Binder variants against a bacterial CHY-type domain-containing protein

The target is a CHY-type domain-containing protein from bacteria.

Target sequence: MERPVVRGAVVDDETRCAHYHGPSDIIAIKFRCCGEFYPCFRCHQDAADHPIERWPIADQEQPAVLCGACGHVLTVRGYLDSSGCPSCSAQFNERCALHHHLYFEPASV

Starting binder sequence: SLLRMIDRLMREIMRMFARFKRLKRRVDRMSGGEQRRWERTLRRMRRAVVRLQAFIFDLAEQLGGQ

Backbone model:
């Protein structure tokens, strides 16, 4: 099974990185600004010469979140609506859910 | 609130970067040593914006993830 290349300071096959490597730190995010997958914002900012562009509300159906445990790619909305991978049932880090607005635009005010 | 402030800062960063992209197009039409000098300056400015965004993300994560 082929899956997307993940850039950054990756430390294992489930996309943990030098910055976040707990048991549930198993996702990588495709960044709208460049189309590349990174495990976290720090991995992106260490490598890039451009700022992160958040995924807008209009693009929530874009496949942008990789489950490092199995290789399934979730849409933005699918990730925001779940606590784990719908394909393999691996649990995602609940703390990342509290900061979704850093990677994805919040609902319009 | 902290979340609205962060959102505003993220939008300001994107506006600043859009200005850099417009300046880049002007620099691309230049030639010679002046073009190379401006390219270096724009690169430094872009990197500074990237570091600022990273700092904002760090603060937001520390304050909101605790």
């Amino acid at each position: 099974m082929e899956r997307p290349v993940v850039r950054g300071a990756v430390v294992d096959d489930e996309t943990r990185c030098a910055h976040y490597h707990g048991p549930s730190d198993i996702i990588a995010i495709k960044f709208r600004c460049c189309g590349e997958f990174y495990p976290c914002f720090r991995c992106h900012q260490d490598a890039a010469d451009h700022p992160i562009e958040r995924w807008p509300i209009a693009d929530q159906e874009q496949p942008a979140v990789l489950c490092g445990a199995c290789g399934h790619v979730l849409t933005v909305r699918g990730y925001l609506d779940s606590s784990g991978c719908p394909s393999c049932s691996a649990q995602f880090n609940e703390r990342c859910a509290l900061h979704h607005h850093l990677y994805f635009e919040p609902a319009s005010v | 609130s902290l979340l609205r402030m962060i959102d505003r800062l993220m939008r300001e960063i994107m506006r600043m970067f859009a200005r850099f992209k417009r300046l880049k197009r002007r620099v691309d039409r230049m030639s010679g040593g002046e073009q190379r000098r401006w390219e270096r300056t724009l690169r430094r400015m872009r990197r500074a914006v990237v570091r600022l965004q990273a700092f904002i993300f760090d603060l937001a994560e520390q304050l909101g993830g605790q």

All structures here are modeled, and the effects on binding are estimates from those models that no experiment has tested.

Round 1 makes the swap F17W in the starting binder. Its predicted effect is to strengthen binding greatly. In the binder's first helix, tryptophan lies against target loop residues H50 and P51, as phenylalanine does, and its broader ring may cover them better. Elsewhere, binder R46 settles against target D49, while binder V50 leaves target P51 and binder Q53 loses a hydrogen bond to target Q45. This variant becomes the template, the best design so far, on which swaps are made and judged.

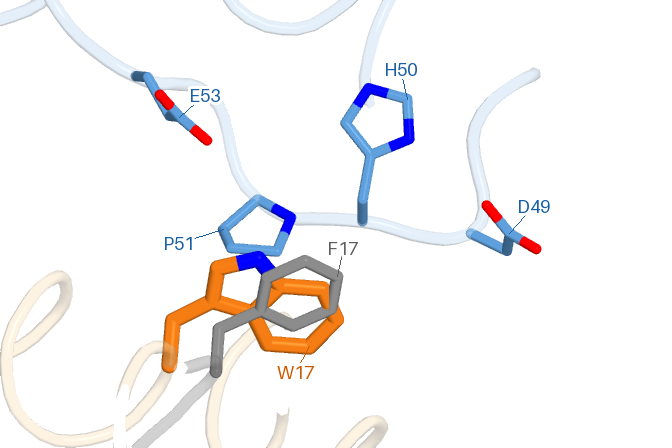
F17W, with the old side chain in gray, the new one in orange and target D49, H50, P51 and E53 in blue. Throughout, dashed lines are the polar contacts of just the one model drawn; the discussion ignores those that don't recur across predictions.

In round 2, Q53F likely disfavors complex formation by a wide margin. Q53, in the binder's second helix, rests against target F41, P51 and I52 and hydrogen bonds to the I52 backbone. Phenylalanine still meets P51 and I52 but has no polar group to offer that backbone, a plausible source of the loss. The template keeps Q53.

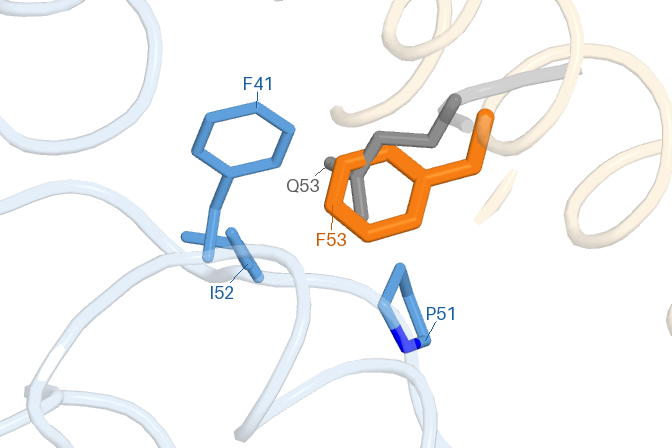
Q53F beside target F41, P51 and I52.

For round 3, the modeled complex suggests that F57W loosens binding relative to the template. On the second helix, binder F57 sits among target F41, R42, H99 and L102. Tryptophan keeps these neighbors, reaches target Y103 and hydrogen bonds to target Y20. The added contacts do not explain the decline, though the larger ring may fit less comfortably. F57 stays.

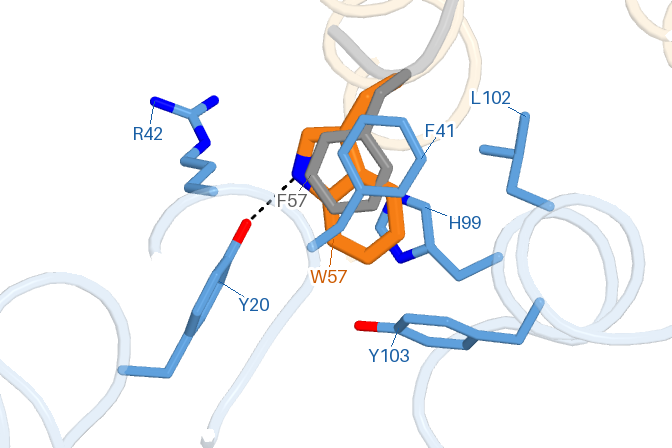
F57W among target Y20, F41, R42, H99, L102 and Y103.

Applied to the template in round 4, R11L+F57Q is predicted to disfavor binding strongly. Leucine removes the positive charge of binder R11 from beside target R54, which it only grazes. Binder Q57 keeps target F41 and R42 but loses H99 and L102, and the salt bridge from binder D58 to target R42 also goes. Losing the aromatic ring seems the likelier cause, but the swaps are not tested separately. Neither is kept.

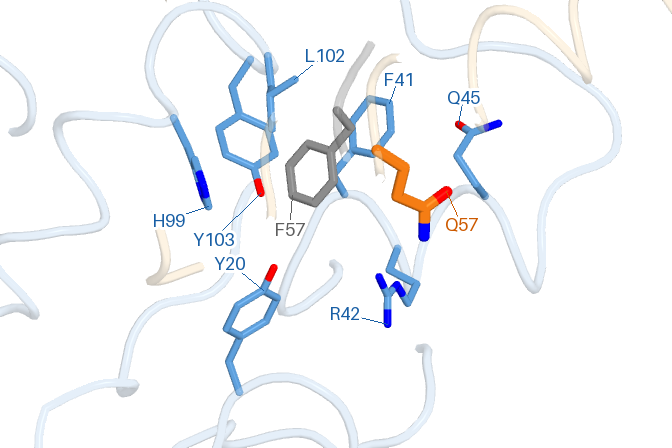
F57Q with nearby target residues, including F41, R42, H99 and L102.

What I56E is expected to do in round 5 is leave binding about as it is. Binder I56 only brushes target L102, and glutamate finds no lasting partner, so this position seems to contribute little. The template is unchanged.

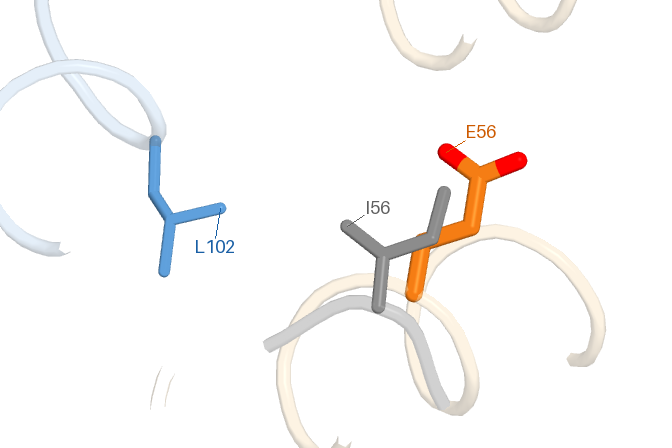
I56E near target L102.

In round 6, W17Y+A54Y likely disfavors complex formation. Binder Y17 keeps target P51 but loses the contact with target H50 that tryptophan makes. Binder A54 hardly reaches target F41 and Q45, whereas Y54 leans on Q45 and hydrogen bonds to target R42. Poorer coverage of the target loop may outweigh these gains, although either swap could be responsible. Both are dropped.

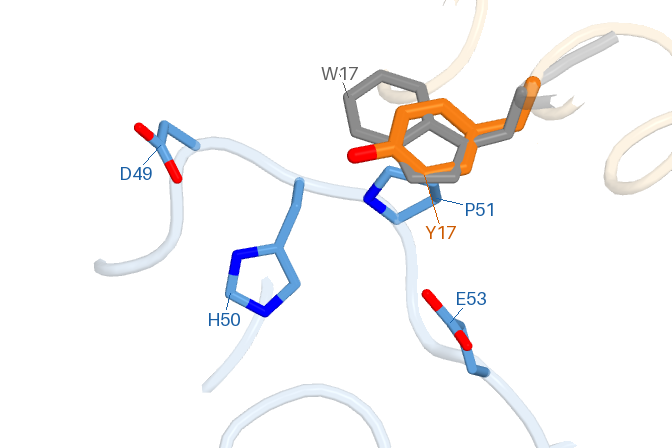
W17Y alongside target D49, H50, P51 and E53.

The round 7 model suggests that R11E+D58Y makes no real difference to binding. Binder E11 ends the like-charge pairing with target R54, binder Y58 gives up the salt bridge to target R42, and neither holds a consistent contact. A gain and a loss may cancel, or both positions may matter little. The template keeps R11 and D58.

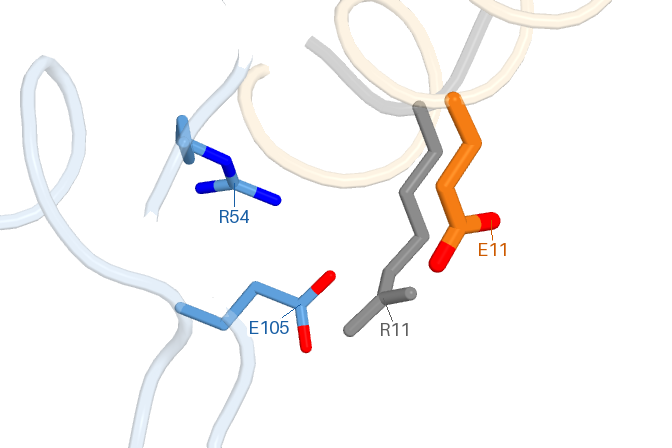
R11E with target R54 and E105.

Made on the template in round 8, L3Y+V49M is computed to disfavor binding. Binder L3 rests on target H101, and tyrosine adds a backbone hydrogen bond there and a contact with target L98. Binder M49 meets target P51 just as valine does. Binder W17 and K21 pick up target E53, while binder M14 slips off target P51. These shifts give no clear reason for the decline, and the pair is set aside.

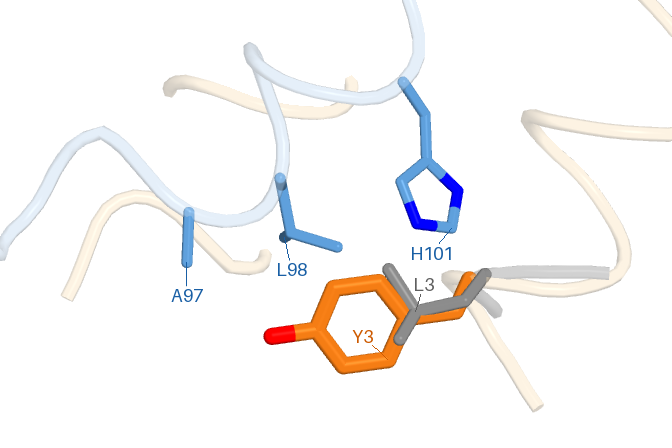
L3Y next to target A97, L98 and H101.

Round 9 tries V50M, and its predicted effect is to strengthen binding. In the template, binder V50 on the second helix contacts target H50, while methionine extends along target D49, H50 and P51. The long, flexible, nonpolar chain probably follows this loop better than a short branched one, even though binder R46 no longer lies against target D49. V50M joins F17W in the template.

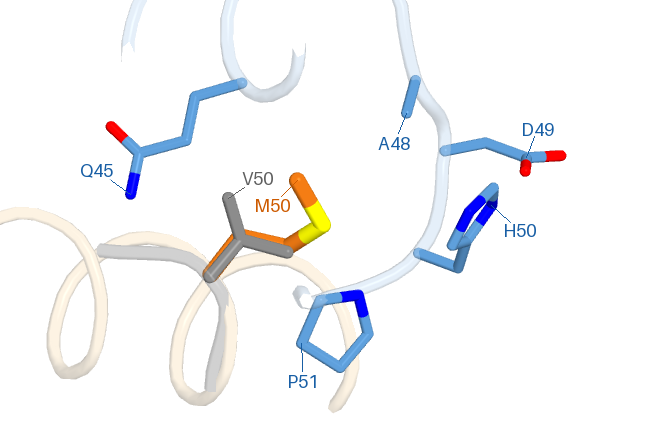
V50M beside target Q45, A48, D49, H50 and P51.

In round 10, L2H+M50R likely works against complex formation. Binder H2 engages target L98 more fully than leucine does. Binder R50 keeps methionine's loop contacts and adds hydrogen bonds to the backbone of target Q45, A48 and H50. However, binder M14, W17 and F57 lose touch with target P51, H50 and I52, respectively. Disturbed packing or a partly buried charge may cost more than the new bonds return, though neither swap is isolated. The template stands.

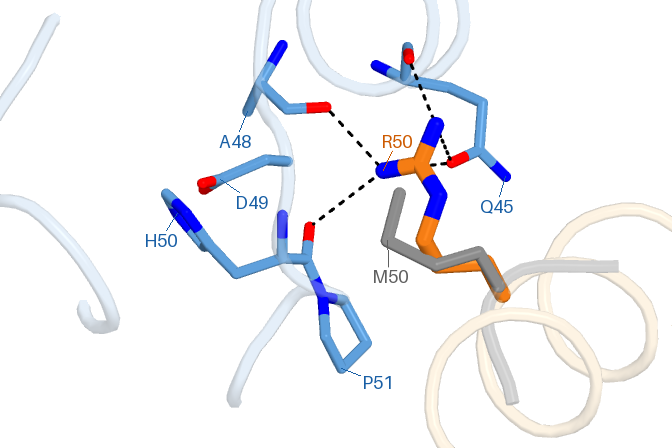
M50R with target Q45, A48, D49, H50 and P51.

For round 11, the modeled complex suggests that Q53I binds the target far more loosely than the template does. Isoleucine preserves the contacts with target P51 and I52 but cannot make glutamine's hydrogen bond to the I52 backbone. Phenylalanine at this binder position shares both that defect and the large penalty, which points to the bond as important. Q53 remains.

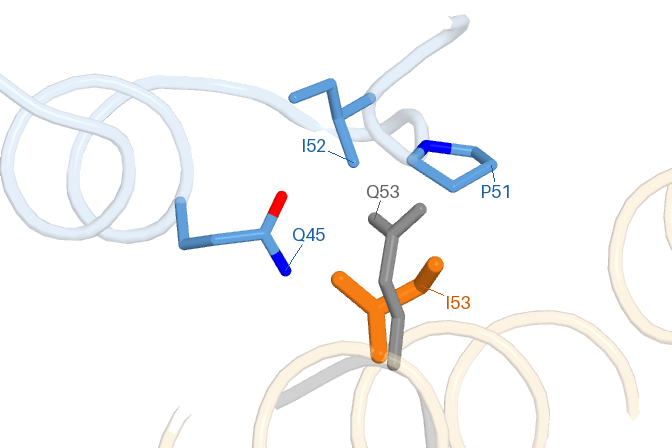
Q53I near target Q45, P51 and I52.

Applied to the template in round 12, I6M+M14H is predicted to be roughly neutral for binding. Binder position 6 trades glancing contact with target L98 and H101 for equally faint contact with L102. Binder M14 lies on target P51 and E53, whereas histidine only skims E53. Binder I13 takes up contact with target P51, which may compensate. Neither swap is carried forward.

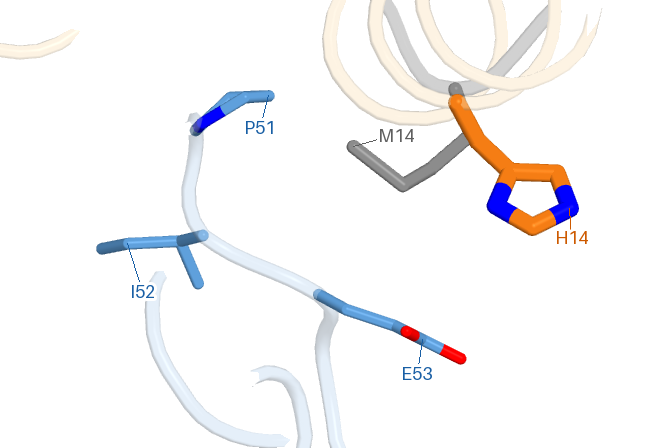
M14H alongside target P51, I52 and E53.

In round 13, the computed effect of L63F is to leave binding much as it is. Near the end of the binder's second helix, leucine and phenylalanine both make only marginal contact with target L98, so the ring apparently finds nothing more to cover. The template keeps L63.

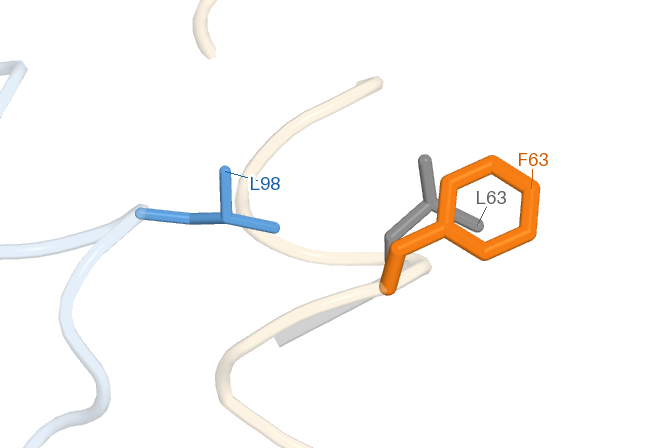
L63F near target L98.

In round 14, L63E likely leaves complex formation essentially unaffected. Glutamate grazes target L98 as leucine does, and tolerance of a charge suggests that this binder position is largely exposed to solvent. The swap is not kept.

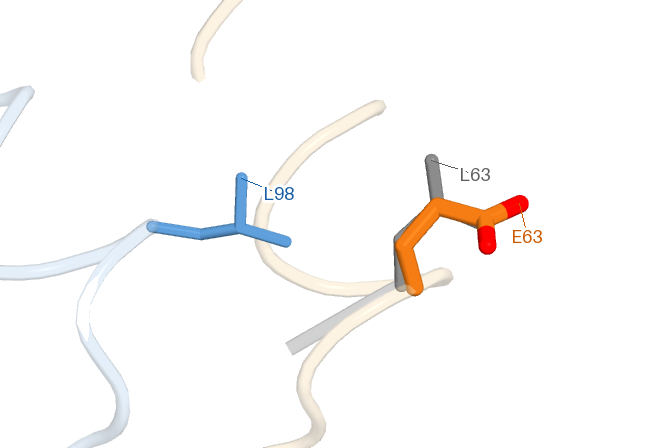
L63E beside target L98.

The round 15 model suggests that L63Y does not appreciably change binding versus the template. Tyrosine also stays at the fringe of target L98, and binder E61 stops resting against target Y20 at no evident cost. The template is retained.

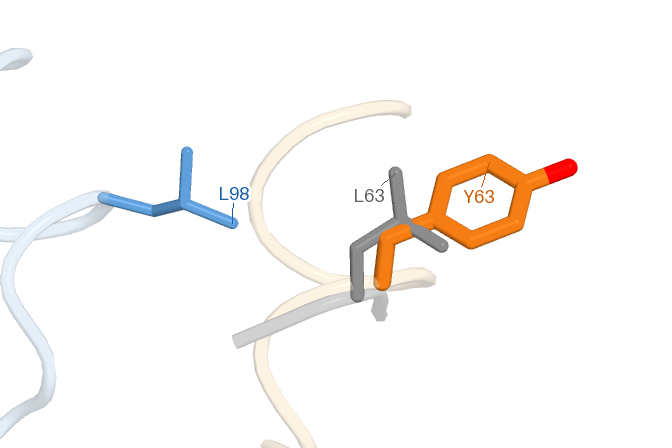
L63Y with target L98.

Introduced into the template in round 16, R11H+A54Q is expected to be about neutral for binding. Binder H11 replaces the like-charge approach to target R54 with a hydrogen bond to target E105. Binder Q54 lightly touches target F41 and R42 as well as Q45, which alanine already brushes. The seemingly better chemistry brings no net gain, perhaps because both positions are peripheral. Neither swap is adopted.

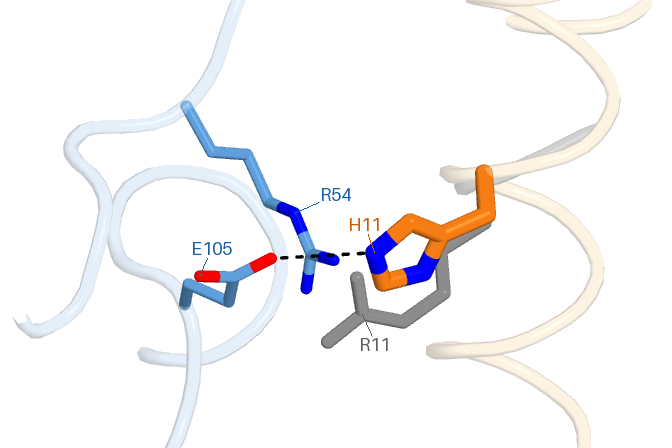
R11H near target R54 and E105.

Round 17 tries E61D+L63Q, whose predicted effect is to strengthen binding. The shorter binder D61 keeps glutamate's hydrogen bond to target Y20 and salt bridge to target R42, without lying against Y20. Binder Q63 makes fuller contact with target L98 than leucine does. Binder I6 also gains target L98, and binder M10 gains target I52 and L102, while some packing by binder L3, M50 and Q53 is lost. The helices may be seating differently. The neutral swaps at position 63 hint at a role for D61, but the credit belongs to the pair, and both enter the template.

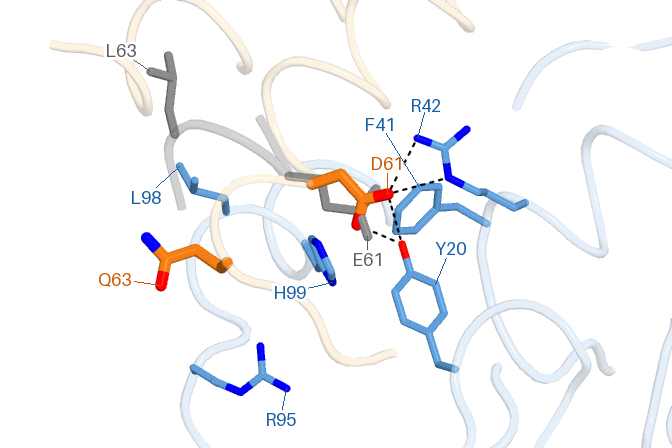
E61D+L63Q among target Y20, F41, R42, R95, L98 and H99.

In round 18, D7Y likely disfavors complex formation. On the first helix, binder D7 forms a salt bridge with target R54 and touches target P106. Tyrosine gives these up to lie against target H101 and hydrogen bond to it, apparently a poor exchange for the charge pair. D7 stays.

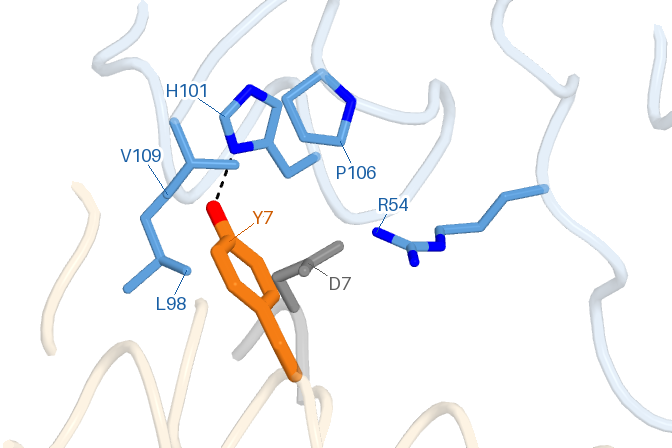
D7Y with target R54, L98, H101, P106 and V109.

The best design overall carries F17W+V50M+E61D+L63Q and is predicted to bind far better than the starting binder.

Final binder sequence: SLLRMIDRLMREIMRMWARFKRLKRRVDRMSGGEQRRWERTLRRMRRAVMRLQAFIFDLADQQGGQ

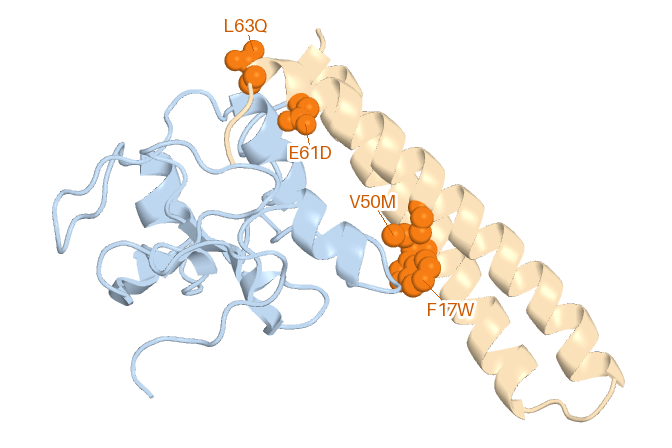
The whole final complex, with the target in pale blue, the binder in pale orange and side chains that differ from the start as orange spheres.

The predictions favor a binder that covers the target's H50 and P51 with large, mostly nonpolar side chains: tryptophan at binder position 17 and methionine at 50. Beside them they favor glutamine at 53, which can hydrogen bond to the backbone of target I52, and phenylalanine at 57, against target F41 and L102. Acidic residues suit the target's arginines, with binder D7 facing target R54 and binder D61, favored together with Q63, joining target R42 and Y20. Binder positions 56 and 63 appear tolerant, and removing the positive charge at 11 brings no gain in the combinations tried.

The models argue most strongly against hydrophobic replacements for binder Q53, and also against tryptophan at 57 and tyrosine at 7. Glutamine at 57, tyrosine at 17 and arginine at 50 are suspect, although each appears only in a pair. Extra bulk or extra hydrogen bonds do not by themselves improve predicted binding to this target.